Minibinder variants against the MERS coronavirus Nsp7 domain

The target is the RdRp Nsp7 cofactor domain of replicase polyprotein 1a from Middle East respiratory syndrome-related coronavirus.

Target sequence: SKLTDLKCTSVVLLSVLQQLHLEANSRAWAFCVKCHNDILAATDPSEAFEKFVSLFATLMTFSGNVDLDALASDIFDTPSVLQ

Starting binder sequence: DEAEDEGLPPEERARRRVREEILRTQFKILRLLKKIAKYNWDYALSVLLEAISIWTQMVRNPNDLPLNQKLLARAQEIEREAQAQYAREVAAAN

Co-folded model of the target and the binder:
């Protein structure tokens, strides 16, 4: 199902983050874990998708510079996670 | 005026610029996917998986300029295709 696909994919994204050792930013990590847990708990595919987009946007912000934080905030309800 | 680029070689600036352009393009894709998902869930999911693949390859190969130039071109193609798909979904709904 679509919900199952999102849940499985969120596990893969979190494992990629761990493999790349991007855990150093504890605030961003905590937000990603929260998004992942919200995805796993979701019963509405639309809600899960919104949380998934936030998760991925946060991960991409990790891999970019500070400029992308502002863009992510405007597009998604993603806190400033770079420190 | 001396900027933060003072210590960056031209090659490193090019690598950073391409990575930043990939990320900007990917955020535009995500914005489109949020709109598309309520019309065509299967398409939105398939594009999201491609976006993830592009991001993963970039972060694992941050200094591989030829690869990242190809990834940028692919991301830009995906963005154009998603824009066209969204237009089709909206037209079909009206």
């Amino acid at each position: 199902s679509k919900l199952t696909d999102l849940k499985c994919t969120s596990v893969v994204l979190l494992s990629v983050l761990q493999q790349l050792h991007l855990e150093a930013n504890s605030r961003a990590w905590a937000f990603c874990v929260k998004c992942h847990n919200d995805i796993l708990a979701a019963t509405d595919p639309s809600e899960a998708f919104e949380k998934f987009v936030s998760l991925f946007a946060t991960l991409m912000t990790f891999s970019g510079n500070v400029d992308l934080d502002a863009l992510a905030s405007d597009i998604f309800d993603t806190p400033s996670v770079l420190q | 005026d001396e900027a933060e680029d003072e210590g960056l070689p031209p090659e490193e600036r090019a690598r950073r610029r391409v990575r930043e352009e990939i990320l900007r393009t990917q955020f535009k894709i995500l914005r489109l996917l949020k709109k598309i998902a309520k019309y065509n869930w299967d398409y939105a999911l398939s594009v999201l998986l491609e976006a993830i693949s592009i991001w993963t390859q970039m972060v694992r190969n941050p200094n591989d300029l030829p690869l990242n130039q190809k990834l940028l071109a692919r991301a830009q193609e995906i963005e154009r295709e998603a824009q066209a798909q969204y237009a089709r979904e909206v037209a079909a709904a009206n």

Every structure and binding outcome here comes from prediction, not measurement.

Step 1. Q: Binder Glu20 grazes target Asn65, and binder Leu45 rests on target Asp5. How do Glu20Arg and Leu45Ile together compare with the start? A: The variant ranks higher and becomes the reference, the best design so far, on which further mutations are made. Arg20 has no stable partner, Ile45 meets target Lys2, Leu6 and Phe49, and binder Ser46 gains a hydrogen bond to that lysine. Better nonpolar packing may contribute, though neither mutation is isolated.

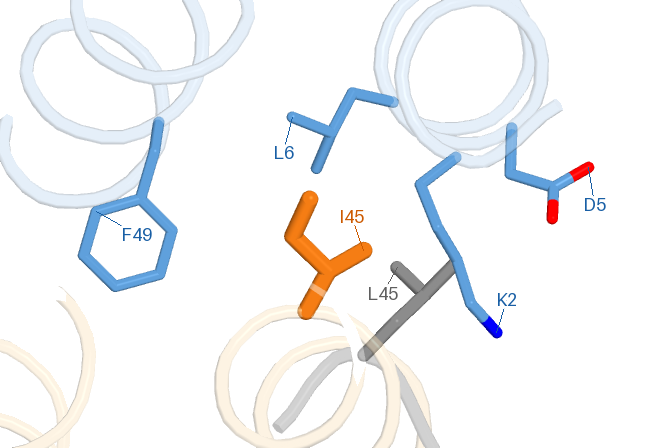
Leu45Ile by target Lys2, Asp5, Leu6 and Phe49, with the old side chain gray, the new orange and the target blue. Each close-up shows one of several predicted models, with close polar atoms joined by dashes; a bond that most other predictions lack is treated as absent in the text.

Step 2. Q: Binder Gln26 touches target Met60, while binder Lys34 touches target Val53 and hydrogen-bonds to the Ile75 backbone. What follows from Gln26Tyr with Lys34Tyr? A: Computed binding goes down sharply, and the reference stays. The binder cannot be placed reliably, so crowding by the rings is only a guess.

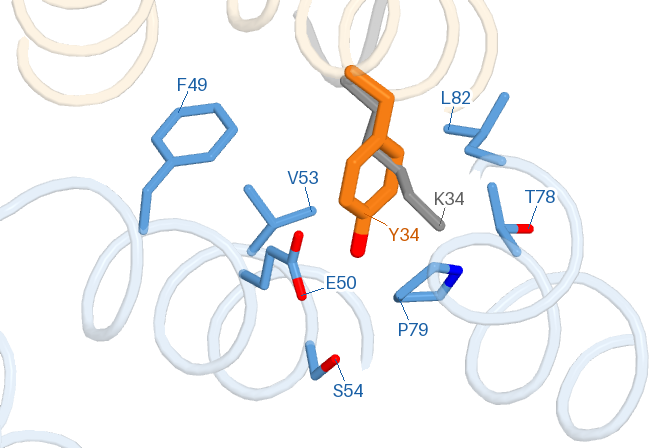
Lys34Tyr near target Phe49, Glu50 and Val53.

Step 3. Q: Binder Arg31, in helix 1, just brushes target Leu71. What does Arg31Tyr do? A: It ranks about level and is not kept. Tyr31 meets target Ile75 and binder Phe27 reaches target Phe76, but binder Val59 leaves target Leu20, perhaps an even trade.

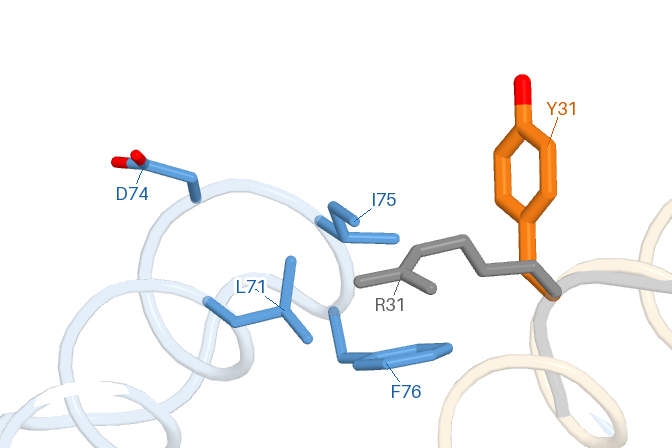
Arg31Tyr beside target Leu71, Asp74, Ile75 and Phe76.

Step 4. Q: Binder Phe27 lies against target Ala57 and Met60, and binder Ile45 against target Lys2, Leu6 and Phe49. How does Phe27Gln with Ile45Leu fare? A: The pair comes out behind in the prediction and is dropped. Gln27 retains only Met60, Leu45 keeps the same partners, and helix 2 loses contacts with target Thr9, Leu13 and Phe56. A polar amide may suit the nonpolar patch poorly, but either mutation could be responsible.

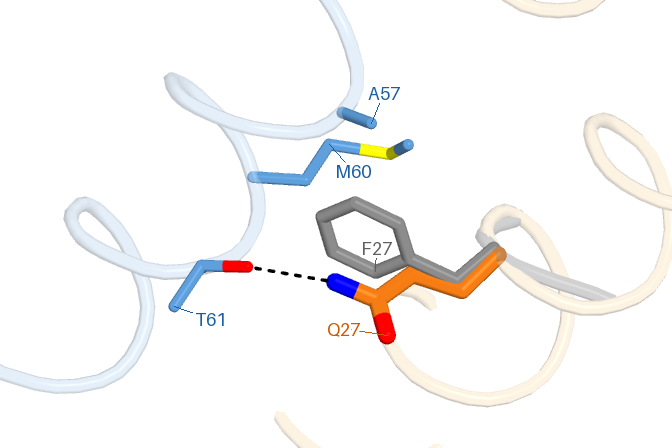
Phe27Gln by target Ala57 and Met60, with the old binder overlaid on the new pose.

Step 5. Q: Binder Leu23 contacts target Met60 and Val66, a turn away from binder Phe27 on target Ala57 and Met60. What about Leu23Pro with Phe27Leu? A: The variant ranks far lower, leaving the reference in place. No dependable bound arrangement emerges. Proline lacks a backbone hydrogen-bond donor and may distort helix 1, although losing the ring could also matter.

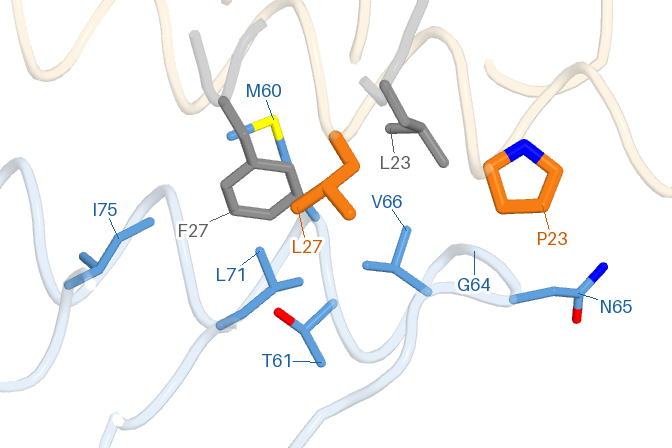
Leu23Pro and Phe27Leu, overlaid on the earlier pose, near target Met60 and Val66.

Step 6. Q: Binder Gln26 and Phe27 share target Met60, with the ring also on target Ala57. What is the effect of Gln26Ile plus Phe27Tyr? A: They are predicted to weaken binding and are set aside. Ile26 adds target Phe56. Tyr27 adds target Leu68, Leu71 and Phe76, plus hydrogen bonds to Thr61 and the Ala57 backbone. These gains do not explain the decline.

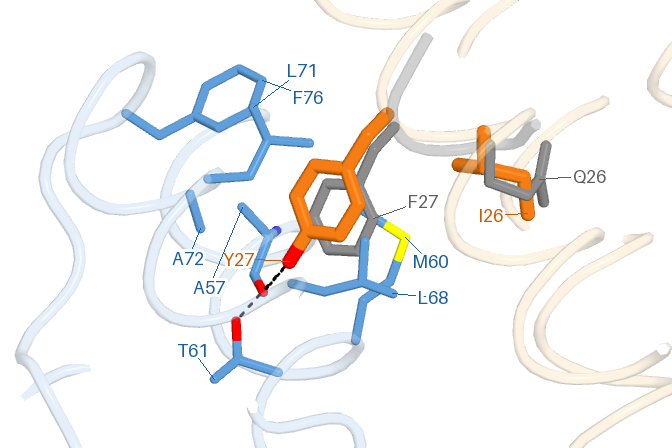
Gln26Ile and Phe27Tyr among target Ala57, Met60 and Thr61.

Step 7. Q: Binder Leu48 sits among target Phe49, Phe52 and Phe56, and binder Arg60 hydrogen-bonds to target Gln19. Where does Leu48Lys with Arg60Trp rank? A: It roughly ties with the reference, which stays. Lys48 keeps Phe52, forms a salt bridge with target Asp5 and hydrogen-bonds to target Thr9, while Trp60 makes no lasting contact. The polar bonds may offset lost packing.

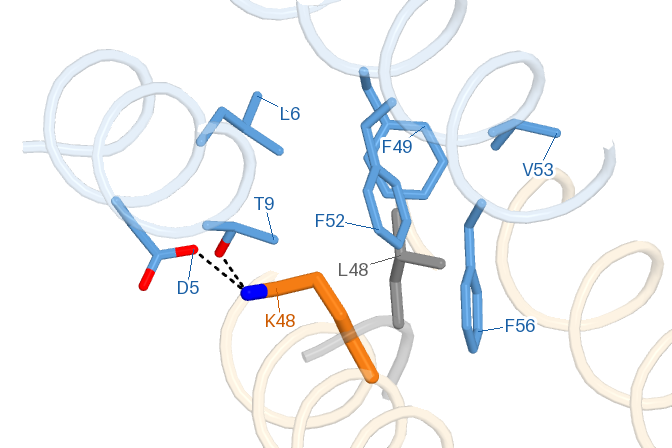
Leu48Lys with target Asp5, Thr9, Phe49, Phe52 and Phe56.

Step 8. Q: Binder Leu49, in helix 2, touches target Asp5 and Thr9. What happens with Leu49Met? A: Computed binding is essentially unchanged, so leucine remains. Methionine holds both contacts and adds target Leu6, suggesting that these similarly sized nonpolar residues do much the same job.

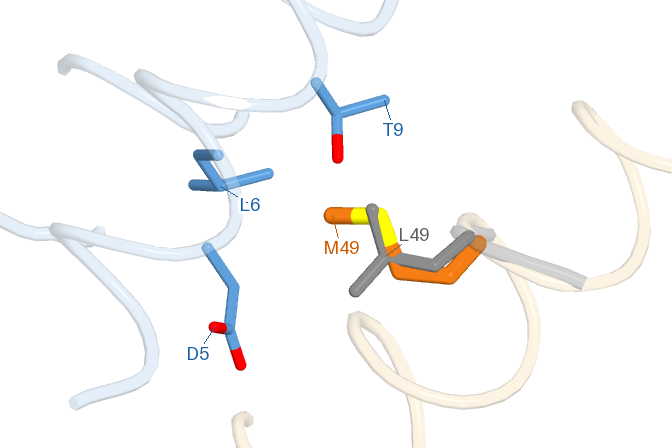
Leu49Met against target Asp5, Leu6 and Thr9.

Step 9. Q: Binder Glu6 lies in a loop without a regular target partner, and binder Trp41 in helix 2 contacts target Ser46 and Phe49. How do Glu6Ala and Trp41Ile perform? A: The modelled interface improves greatly, and both enter the reference. Ala6 stays unengaged, while Ile41 adds target Pro45. Binder Leu33 now reaches target Phe49, and binder Leu30 and Lys34 lean on target Ile75. The compact isoleucine plausibly allows closer seating, though the loop mutation may contribute.

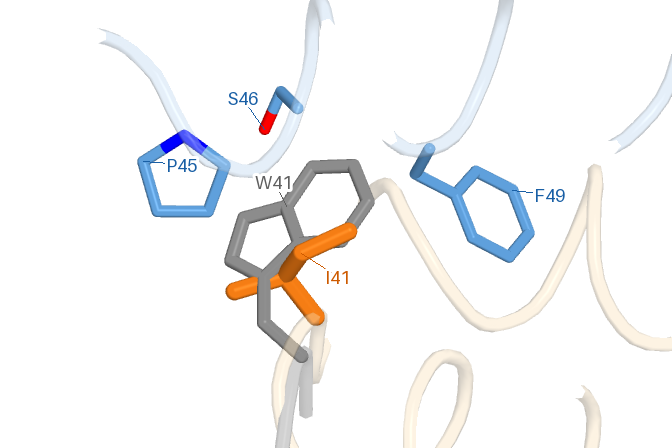
Trp41Ile beside target Pro45, Ser46 and Phe49.

Step 10. Q: Binder Phe27 now touches target Ala57, Met60, Leu71, Ala72 and Ile75, and binder Ile45 still meets target Lys2, Leu6 and Phe49. What do Phe27Met and Ile45Trp bring? A: Computed binding goes down, and neither is retained. Met27 holds only Ala57 and Met60, while Trp45 adds target Asp5. The pose moves, with binder Asp42 gaining a salt bridge to target Lys2 and binder Ile41 leaving target Pro45. The lost ring or the added bulk could be the cause.

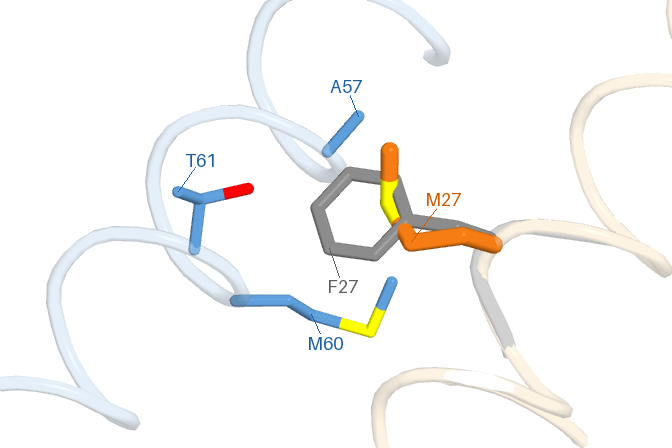
Phe27Met by target Ala57 and Met60, with the old binder superposed on the new pose.

Step 11. Q: Binder Ile41 rests against target Pro45, Ser46 and Phe49. How does Ile41Tyr compare? A: It ranks lower, so isoleucine stays. Tyr41 misses Pro45, and binder Leu33 parts from target Phe49. Tryptophan shows the same pattern, suggesting that large rings fit this spot less well.

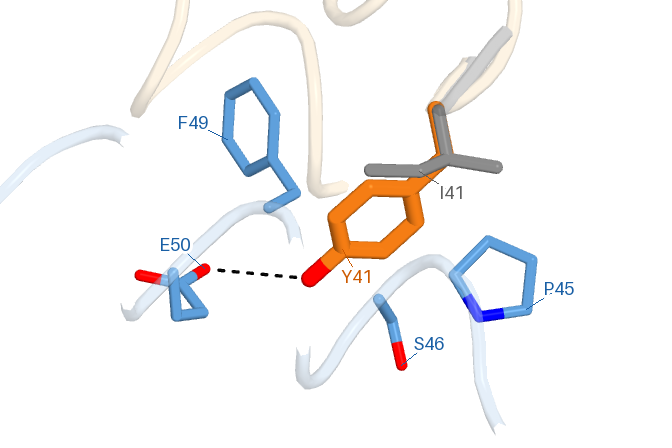
Ile41Tyr near target Pro45, Ser46, Phe49 and Glu50.

Step 12. Q: Binder Ala44, in helix 2, touches target Phe49. What comes of Ala44Thr? A: The modelled interface deteriorates, and alanine is retained. Thr44 keeps that contact, and binder Leu49 gains target Asp5. The contacts show no loss, but a larger, polar side chain may sit awkwardly against the ring.

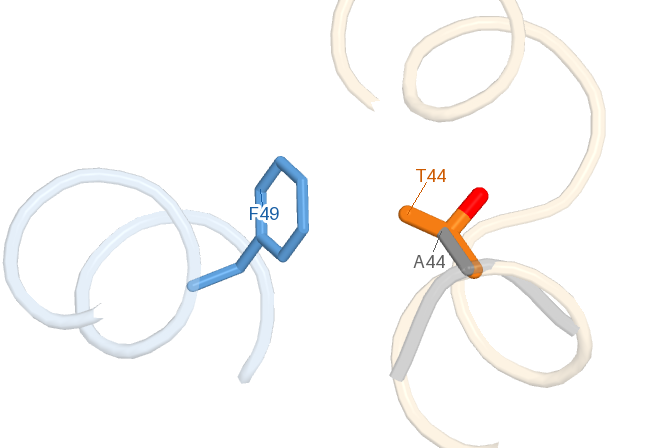
Ala44Thr facing target Phe49.

Step 13. Q: Binder Leu33 and Ile45 both touch target Phe49, with the isoleutine's reach extending to target Lys2 and Leu6. What results from Leu33Trp with Ile45Phe? A: The pair comes out far behind in the prediction and is discarded. There is no trustworthy pose to inspect, but the bulky rings may overfill the space around target Phe49.

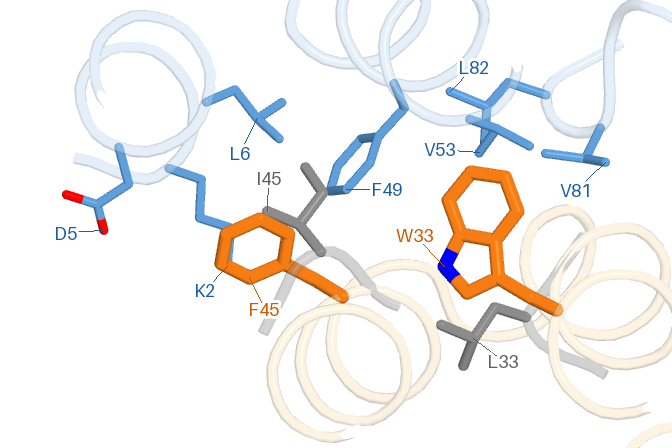
Leu33Trp and Ile45Phe around target Lys2, Leu6, Phe49 and Val53.

Step 14. Q: Binder Lys34 contacts target Val53 and Ile75 and hydrogen-bonds to the Asp74 backbone. Binder Ile52 meets target Thr9, Leu13, Phe52 and Phe56. How do Lys34Met and Ile52Tyr fare? A: They come out about even, and the reference stands. Met34 touches target Phe49 and Val53, while Tyr52 keeps the old partners except Phe52. The hydrogen bond seems dispensable, unless the mutations offset each other.

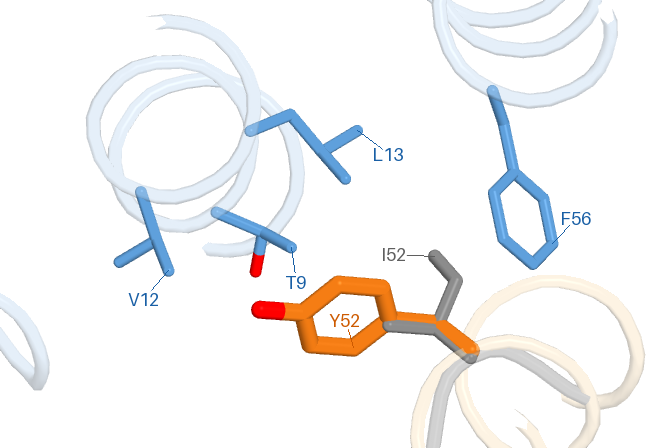
Ile52Tyr by target Thr9, Leu13 and Phe56, with the old binder overlaid on the new pose.

Step 15. Q: With binder Ile52 still against target Thr9, Leu13, Phe52 and Phe56, what does Ile52Ala do alone? A: It is predicted to strengthen binding and joins the reference. Ala52 gives up only Thr9. Binder Ile45, Leu48 and Leu49 gain target Pro45, Val53 and Asp5 respectively, while helix 1 sheds contacts with target Leu71 and Ile75. Helix 2 may settle better, although the tolerated tyrosine in step 14 argues against a simple size rule.

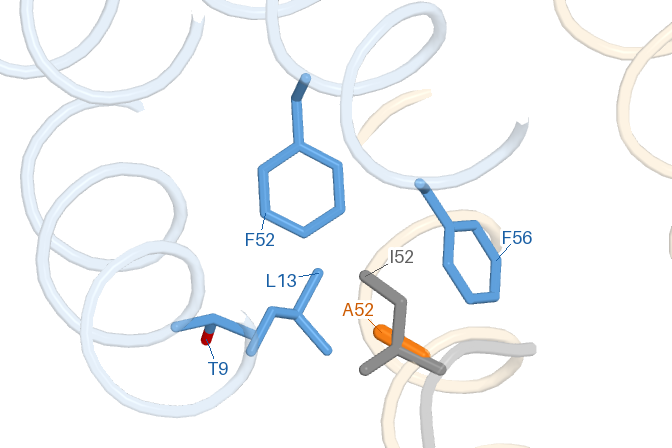
Ile52Ala among target Thr9, Leu13, Phe52 and Phe56.

Step 16. Q: Binder Leu33 reaches from helix 1 to target Phe49. Where does Leu33Phe rank? A: It ranks much lower and is not adopted. Phe33 keeps that partner and helix 1 gains contacts with target Asp74 and Ile75, but binder Ile45 leaves target Pro45. The rigid ring may disturb how the helices seat, though the contacts hardly explain so large a drop.

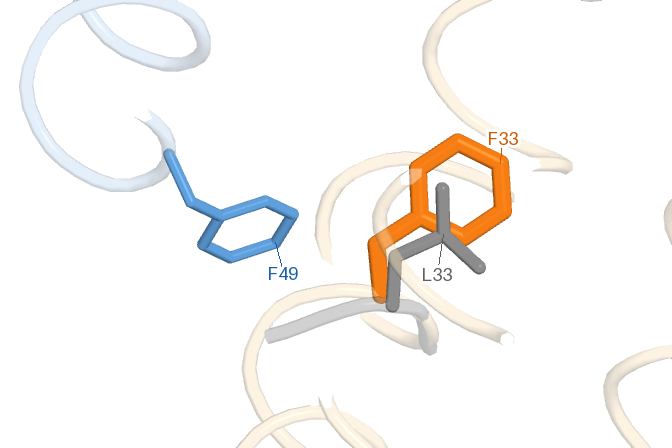
Leu33Phe next to target Phe49.

The best design overall comes from step 15. It carries Glu6Ala, Glu20Arg, Trp41Ile, Leu45Ile and Ile52Ala, ranks far higher than the start, and has a confidently predicted interface.

Final binder sequence: DEAEDAGLPPEERARRRVRREILRTQFKILRLLKKIAKYNIDYAISVLLEAASIWTQMVRNPNDLPLNQKLLARAQEIEREAQAQYAREVAAAN

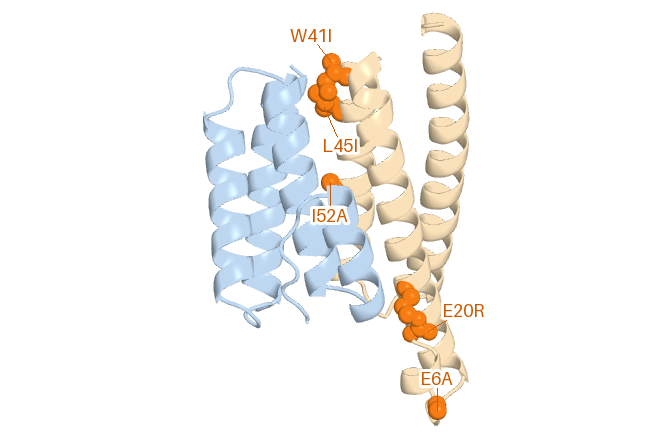
The final complex, with the target pale blue, the binder pale orange and side chains differing from the start as orange spheres.

The predictions favor a largely nonpolar, two-helix face fitted around target Phe49, Phe56 and Met60. Near target Phe49, they prefer aliphatic side chains at binder Leu33, Ile41 and Ile45, and a small Ala44. Binder Leu48 and Ala52 cover target Phe52 and Phe56, and binder Phe27 covers target Ala57 and Met60. Every variant replacing Phe27 ranks lower, though always with a second mutation. Binder Trp55, never varied, spans target Leu13, Val16, Phe56, Leu59 and Met60 and hydrogen-bonds to Ser63.

On the binder, the predictions disfavor aromatic rings at positions 33 and 41 and threonine at 44. Paired mutations also cast doubt on rings at 45 and proline in helix 1. Extra contacts with the target stretch from Leu68 to Phe76 bring no consistent predicted benefit, so a comfortable fit around target Phe49 appears to matter more.